Changing an antibody Fv against a single-stranded DNA cytosine deaminase-like protein

The target is a single-stranded DNA cytosine deaminase-like protein from Afrotheria, possibly one domain of it: MTMVAKDTWDFLFQYENLQFADGRNMTYLCYCVEEKNGDTPMLLHIDVLQNEVAGSHVEILFLSFMRRFLASIDQSLQEARESQVTWYISWSPCADCANTVATFLRERNNVHLRLFASRLYYRDVPEYQQGLRALKEAGAQVEIMSSLEFSDCWDHFVDHQGECFEPWEEMDENVEIFSQKLQDILETR

The starting Fv, numbered sequentially along each chain: VH: QVQLVQSGSELKKPGASVKVSCKASGYTFTIVPIHWVRQAPGQGLEWMGWINTHTGEPTYADDFKGRFVFSLDTSVSTAYLQISSLKAEDTAVYYCARVKRSINELGYWGQGTLVTVSS VL: DIVMTQSPLSLPVTPGEPASISCKSSQSLFDEQYGINALAWYLQKPGQSPQLLIYWASKRLSGVPDRFSGSGSGTDFTLKISRVEAEDVGVYYCKQSYNGHAFGQGTKLEIK

Here is the predicted structure of the unmutated complex.
Amino acid sequence: MTMVAKDTWDFLFQYENLQFADGRNMTYLCYCVEEKNGDTPMLLHIDVLQNEVAGSHVEILFLSFMRRFLASIDQSLQEARESQVTWYISWSPCADCANTVATFLRERNNVHLRLFASRLYYRDVPEYQQGLRALKEAGAQVEIMSSLEFSDCWDHFVDHQGECFEPWEEMDENVEIFSQKLQDILETR
Amino acid sequence: QVQLVQSGSELKKPGASVKVSCKASGYTFTIVPIHWVRQAPGQGLEWMGWINTHTGEPTYADDFKGRFVFSLDTSVSTAYLQISSLKAEDTAVYYCARVKRSINELGYWGQGTLVTVSS
Amino acid sequence: DIVMTQSPLSLPVTPGEPASISCKSSQSLFDEQYGINALAWYLQKPGQSPQLLIYWASKRLSGVPDRFSGSGSGTDFTLKISRVEAEDVGVYYCKQSYNGHAFGQGTKLEIK
């Protein structure tokens, strides 16, 4: 299930930030967990997840991992430790997953989430919008992947064999469109 | 500049086969499907289906399941439409086309290939 | 299958006058996931390949004159030309992209 690297075609297809992303029926999550304490963050874990066919969404798979990861740490160190989690997710969470992640974050004040979505899933549907607001209210940073995030994701999660990331058609235009939409969603009650 | 350049017109007899080519340039061929559209003389446009240029998997509209075969040669960024057991009713202009990716509508078209089937 | 029905099939117009073309689908083209209607309008000028004019029911492709406008949602859609010019002659097609693709029969616009 879990993969360390994606091939270049899979990344370019799955993360393309189209406003009408036909054929992208699966969600992919590239994530890393870092120790937030000190001057230099320490990378603790890195992985790539995808949705299971007729099964769990990537957000739920991540939470299952994260619960086991935190449980494996000495209890006293766990409470003192600050974990920075970065998500590069191809689709923003559905309403149920967003609320489940928000609940997880509210229960754990030492886990900090930066969520960067390539595309907004069901972006005009009120319950999906409310899920994103719930994530922000739970302390998550919720943003759209820009060229910086796509390039970072390429460099660290893709088996690029030394090739540089090349932006796809209209990438920056779509970043702006989705960013404005997300801003509107997060600023509305 | 995205371009789709098709092979030249064909004159065939009933029962023969034809293979129309569509060479793509100006973009990464394997990340955008190629669509095929038919237009019989004096008639409207008919969507025939598309081919996934990464996997080679075709999808055909119902009326085009059978004698029509989509294929690829990714080494030369070319899609093909093959029609077997040609009939007079297959006389048409055949277009290849590609979507504008951001909007998923057919924004780029080949010049068309006239296939004439007559005895 | 989604059936697309255009009317009229032939549309003679005096230069400078408006034109209106109707397109109806056998089922809704509204895609809740993307918040758009998956309906486009194409023009095929004599001897040319089709060209895209309008996408998502109402959005003009860059370079398309503003005398062209699209409207409608769900099953009923309209293309309007506010003032027809000689270069607008050709056959207009609507096309759904909600489930596969399907064109309407075409509307031949002619100058009288």

Every structure and binding outcome here is a computed prediction, not a measurement.

Mutant 1. The changes are heavy-chain S to H at position 102 and N to R at position 104, with light-chain W to Y at position 56 and S to I at position 97. Predicted affinity falls sharply. In the starting design, which stays the incumbent, heavy-chain S102 hydrogen-bonds to target E170, heavy-chain N104 rests against target F20, and light-chain W56 lies on target Q19. Light-chain S97 has no consistent contact. The mutant cannot be placed reliably on the target. Larger side chains in CDR-H3 may crowd the site, but no single change can be blamed.

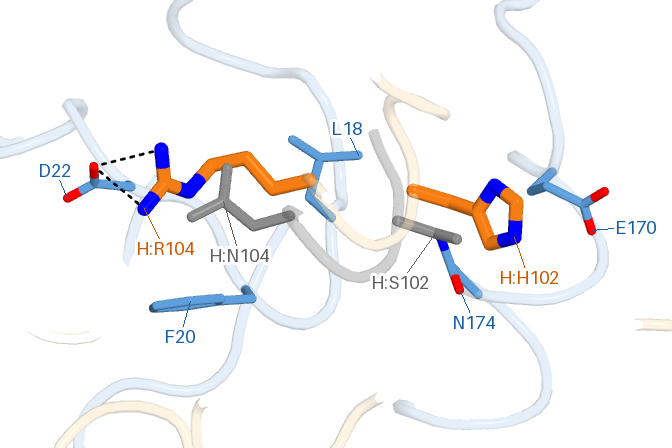
Heavy-chain S to H at position 102 and N to R at position 104 near target F20 and E170, with old side chains gray, new ones orange and target residues blue. These views use one predicted model apiece and draw its polar contacts as dashes; the text goes by what most predictions agree on, which may be fewer bonds.

Mutant 2. Light-chain G to A at position 35, in CDR-L1, is predicted to be tolerated, with no clear gain or loss. The glycine only grazes target D124, while alanine packs against it. There appears to be room for a small side chain, though a methyl group offers a carboxylate little. The incumbent is unchanged.

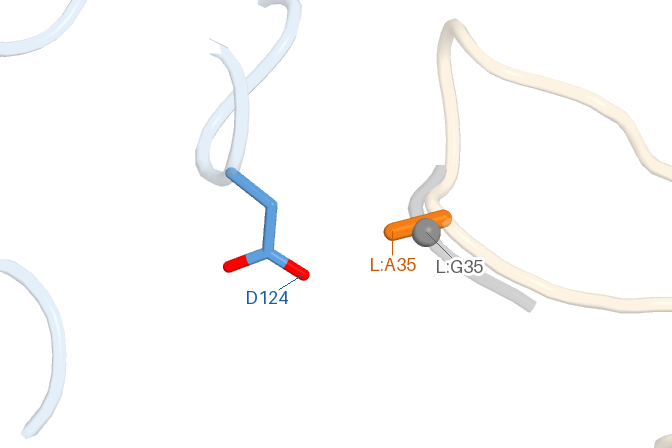
Light-chain G to A at position 35, beside target D124.

Mutant 3. With light-chain Y to I at position 34, the modelled interface deteriorates severely. The incumbent's tyrosine sits against target F20, A21 and W91 and hydrogen-bonds to the backbone of A21, while its own backbone bonds to target R123. With isoleucine, no dependable binding arrangement emerges. A shorter, branched side chain probably cannot replace a flat ring among these aromatic neighbors. The tyrosine stays.

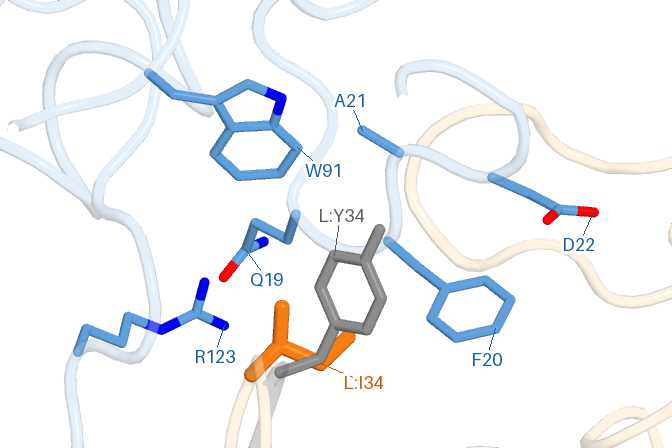
Light-chain Y to I at position 34, with target F20, A21, W91 and R123.

Mutant 4. Heavy-chain Y to S at position 27 and R to P at position 101 accompany light-chain W to N at position 56 and S to H at position 97. The set is predicted to be highly damaging and is dropped. Heavy-chain R101 forms a salt bridge with target E16, despite lying near the like-charged target R24. Proline removes the charge and constrains CDR-H3, while asparagine at light-chain 56 offers target Q19 much less surface. Either could explain the uncertain placement, as could the other changes, although those positions have no steady target contact.

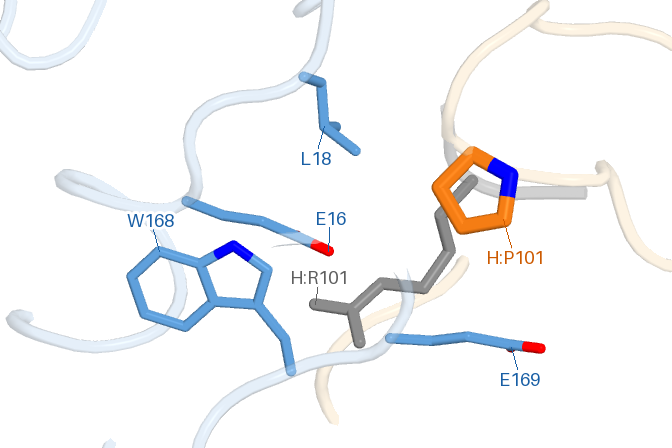
Heavy-chain R to P at position 101, near target E16 and L18.

Mutant 5. The light chain takes Q to G at position 33 and Y to L at position 34. Predicted affinity falls steeply, and the incumbent stands. Light-chain Q33 normally packs against target Y121 and Y122, which glycine has no side chain to do. Leucine, like isoleucine earlier, lacks the ring that meets target F20 and W91. The model finds no convincing complex, consistent with a need for that ring, although the glycine may also contribute.

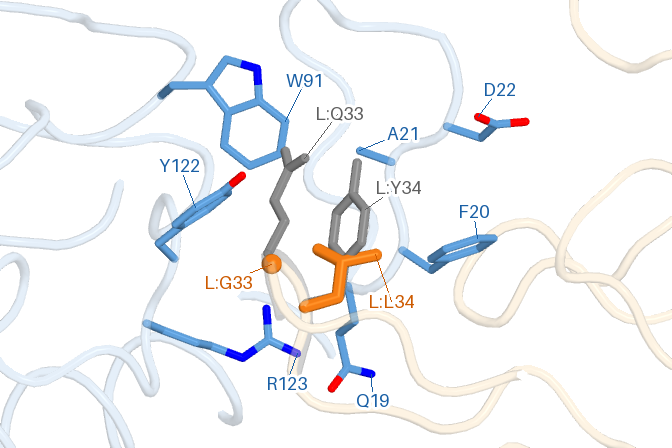
Light-chain Q to G at position 33 and Y to L at position 34, with target F20, W91 and Y122.

Mutant 6. This mutant combines heavy-chain Y to N at position 27 and S to R at position 102 with light-chain Q to Y at position 33 and A to M at position 38. The modelled interface deteriorates greatly, so none is kept. Arginine might seem a good partner for target E170, but it is far longer than the serine that bonds there. Tyrosine likewise adds bulk beside target Y121 and Y122. Heavy-chain 27 and light-chain 38 make no regular contact but could affect loop shape. With the mutant's placement unresolved, these remain possibilities.

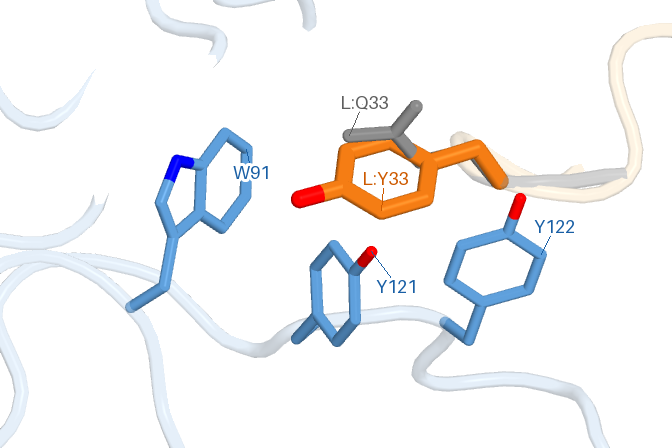
Light-chain Q to Y at position 33, laid onto the incumbent's pose beside target W91, Y121 and Y122.

Mutant 7. Heavy-chain K to G at position 100 and S to A at position 102 are together predicted to be very damaging. Both original residues engage target E170, lysine through a salt bridge and serine through a hydrogen bond. The replacement side chains can do neither, which plausibly explains why the Fv no longer docks with confidence. The incumbent remains.

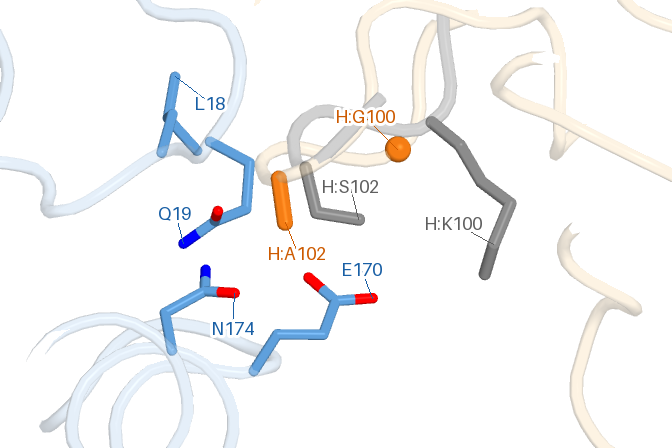
Heavy-chain K to G at position 100 and S to A at position 102, near target E170 and N174.

Mutant 8. On its own, heavy-chain S to P at position 102 makes predicted affinity fall a long way. Proline has neither the hydroxyl that suits target E170 nor a backbone NH, and it restricts the loop. No trustworthy pose results, suggesting that this position needs hydrogen bonding, backbone freedom or both. Serine is retained.

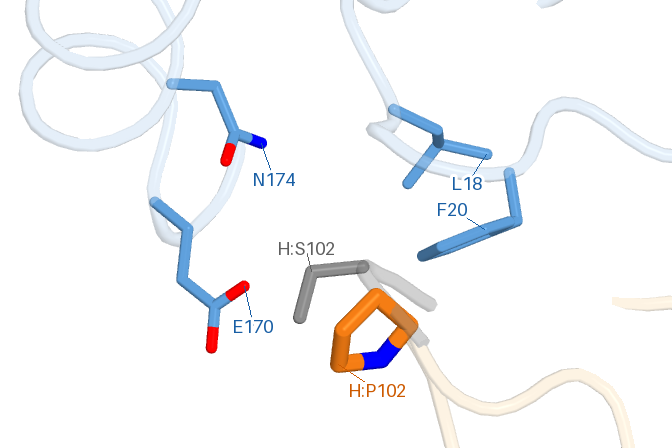
Heavy-chain S to P at position 102, among target L18, F20, E170 and N174.

Mutant 9. Heavy-chain I to R at position 31, in CDR-H1, is predicted to be advantageous. Isoleucine packs against target W9, whereas the longer arginine lies against target L12. Elsewhere, heavy-chain S102 gains hydrogen bonds to target Q19 and N174 and a backbone-to-backbone bond with F20. The benefit may therefore come partly from better seating of CDR-H3, and a positive charge should also suit this acidic region. This mutant becomes the incumbent.

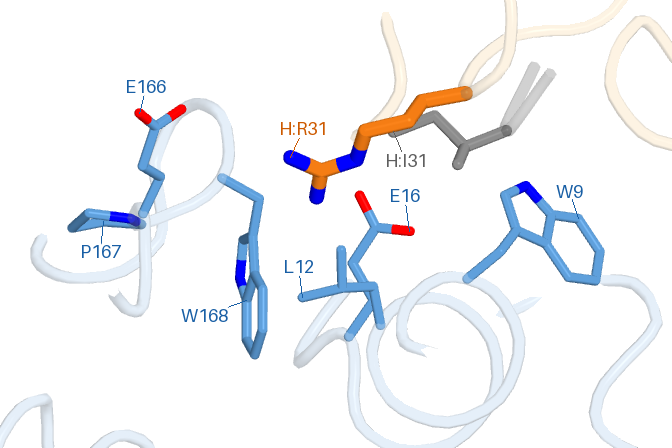
Heavy-chain I to R at position 31, with target W9, L12, E16 and E166.

Mutant 10. The heavy chain receives R to I at position 31 and H to N at position 54. The modelled interface deteriorates markedly, and the incumbent holds. The changes remove the arginine lying on target L12 and the CDR-H2 histidine ring lying on target W9, and the complex becomes poorly defined. Since the mutant differs from the starting design only at heavy-chain 54, the histidine probably matters in its own right.

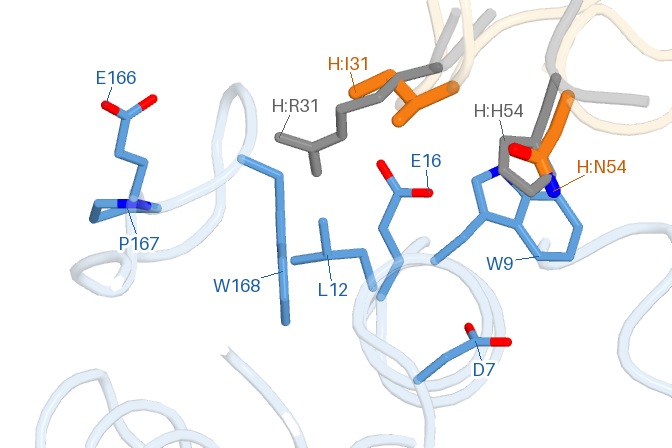
Heavy-chain R to I at position 31 and H to N at position 54, near target W9 and L12.

Mutant 11. Heavy-chain H to M at position 54, R to H at position 98 and R to D at position 101 join light-chain Q to I at position 33. The combination is predicted to be severely damaging and is discarded. In the incumbent, heavy-chain R98 and R101 form salt bridges with target E169 and E16, respectively. Histidine is mostly neutral, and aspartate would repel E16. The ring against target W9 also goes, and isoleucine may disturb the backbone bond between light-chain Q33 and target Y122. No reliable pose is available to separate these explanations.

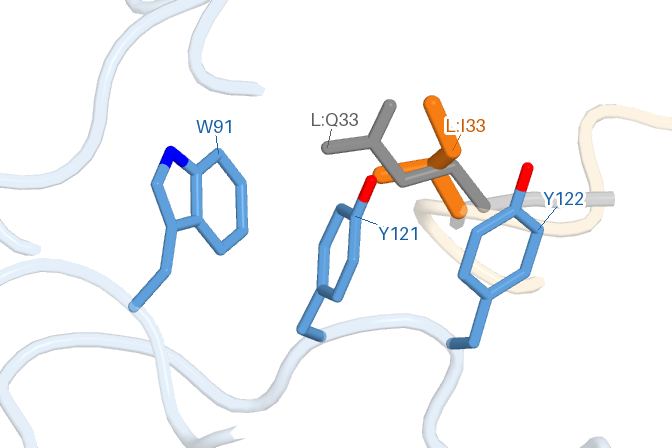
Light-chain Q to I at position 33, beside target W91, Y121 and Y122.

Mutant 12. The light-chain changes are Q to L at position 33, Y to F at position 34, G to S at position 35 and S to N at position 97. Predicted affinity rises, giving a new incumbent. L33 loses the backbone bond to target Y122 but extends its packing from Y121 and Y122 to W91. F34 gives up contact with target Q19 and the hydrogen bond to A21, yet still fits against F20, A21 and W91 and keeps its backbone bond to R123. The ring thus seems more important than the hydroxyl. S35 packs on target D124 and hydrogen-bonds to it, while N97 only brushes target F20. Heavy-chain R31 gains a bond to the backbone of target E166, and heavy-chain S102 trades a side-chain bond with target Q19 for a backbone pairing. The credit belongs to the set.

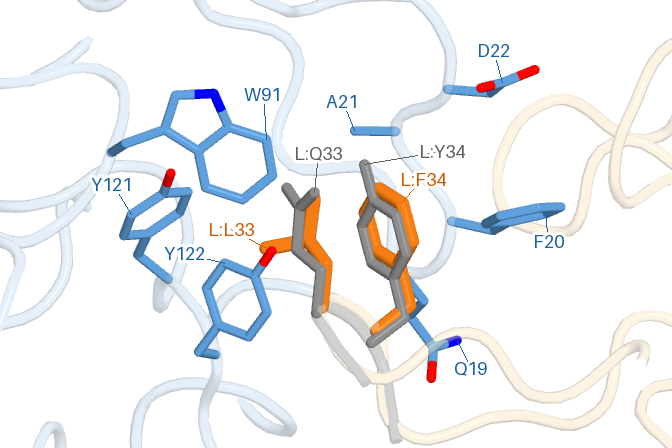
Light-chain Q to L at position 33 and Y to F at position 34, with target F20, W91, Y121 and Y122.

Mutant 13. Under heavy-chain S to A at position 102, predicted affinity falls heavily. The serine hydrogen-bonds to target N174 and to the backbone of Q19 and F20. Alanine makes only glancing contact with target L18, Q19, F20 and E170, and heavy-chain R31 loses its bond to target E166. As only a hydroxyl is removed, that polar group probably holds the loop in place. The incumbent keeps its serine.

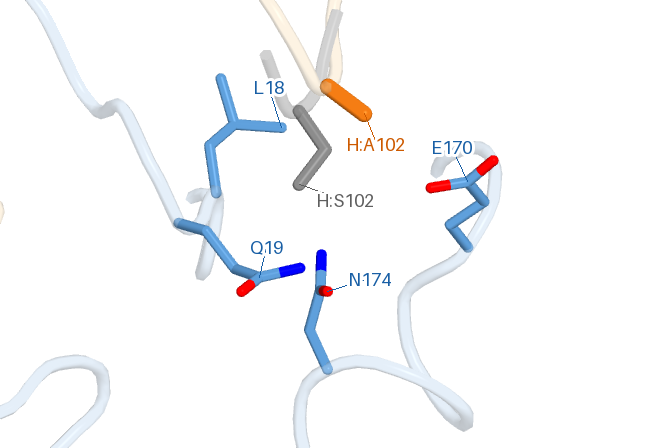
Heavy-chain S to A at position 102, near target Q19, E170 and N174.

Mutant 14. With heavy-chain S to N at position 102 and light-chain I to V at position 36, the modelled interface improves. Asparagine keeps hydrogen bonds to target N174 and the backbone of Q19 and F20, adds one to E170, and packs against Q19 and E170. Its compact amide can both donate and accept, which suits this polar site. Valine rests on target F20, as isoleucine does. Heavy-chain R31 exchanges its bond to target E166 for a salt bridge with E16. Heavy-chain R98 loses its bridge to target E169, and heavy-chain R101 is no longer close to target R24. The contacts point toward the asparagine, but neither change is tested alone. Both are carried forward.

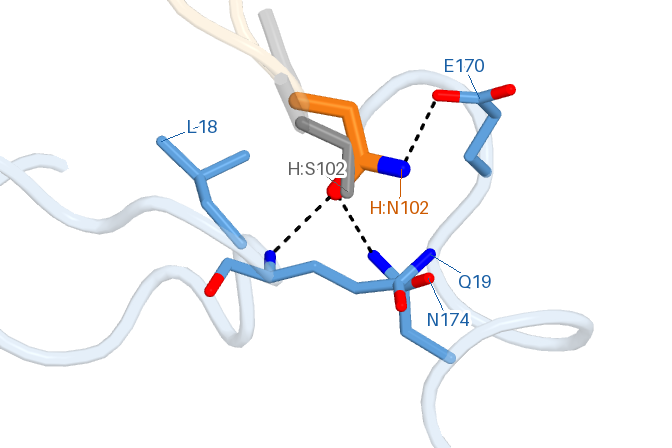
Heavy-chain S to N at position 102, with target L18, Q19, E170 and N174.

Mutant 14 is the best design overall, with a confidently modelled interface and predicted affinity far above the start: VH: QVQLVQSGSELKKPGASVKVSCKASGYTFTRVPIHWVRQAPGQGLEWMGWINTHTGEPTYADDFKGRFVFSLDTSVSTAYLQISSLKAEDTAVYYCARVKRNINELGYWGQGTLVTVSS VL: DIVMTQSPLSLPVTPGEPASISCKSSQSLFDELFSVNALAWYLQKPGQSPQLLIYWASKRLSGVPDRFSGSGSGTDFTLKISRVEAEDVGVYYCKQNYNGHAFGQGTKLEIK

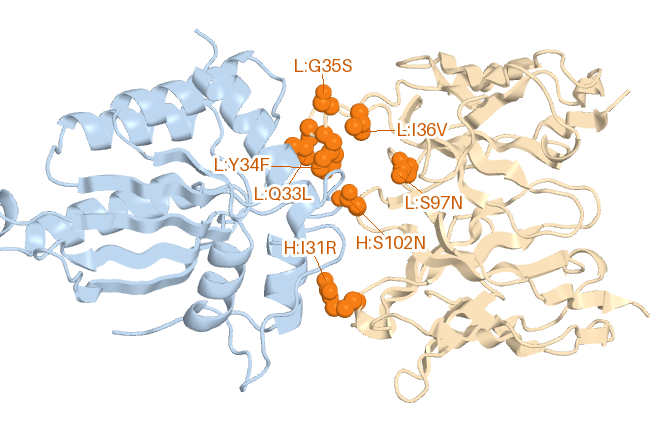
The final complex, with the target pale blue, the Fv pale orange and side chains that differ from the start as orange spheres.

Against this target, the predictions favor a compact, hydrogen-bonding side chain at heavy-chain 102, serine or asparagine, facing target Q19, F20, E170 and N174. They also favor an aromatic ring at light-chain 34, against target F20, A21 and W91. Arginines at heavy-chain 31 and 101 complement target E16, and histidine at heavy-chain 54 suits target W9. With support only from combined changes, leucine fits light-chain 33 beside target Y121 and Y122, and serine fits light-chain 35 beside target D124. The best model also covers target F20 with heavy-chain N104 and light-chain V36 and N97, and target Q19 with light-chain W56.

The clearest things to avoid, according to the predictions, are alanine or proline at heavy-chain 102 and an aliphatic replacement for the ring at light-chain 34. Bulky residues at heavy-chain 102 and loss of the positive charge at heavy-chain 101 also look unfavorable, though these appear only alongside other changes.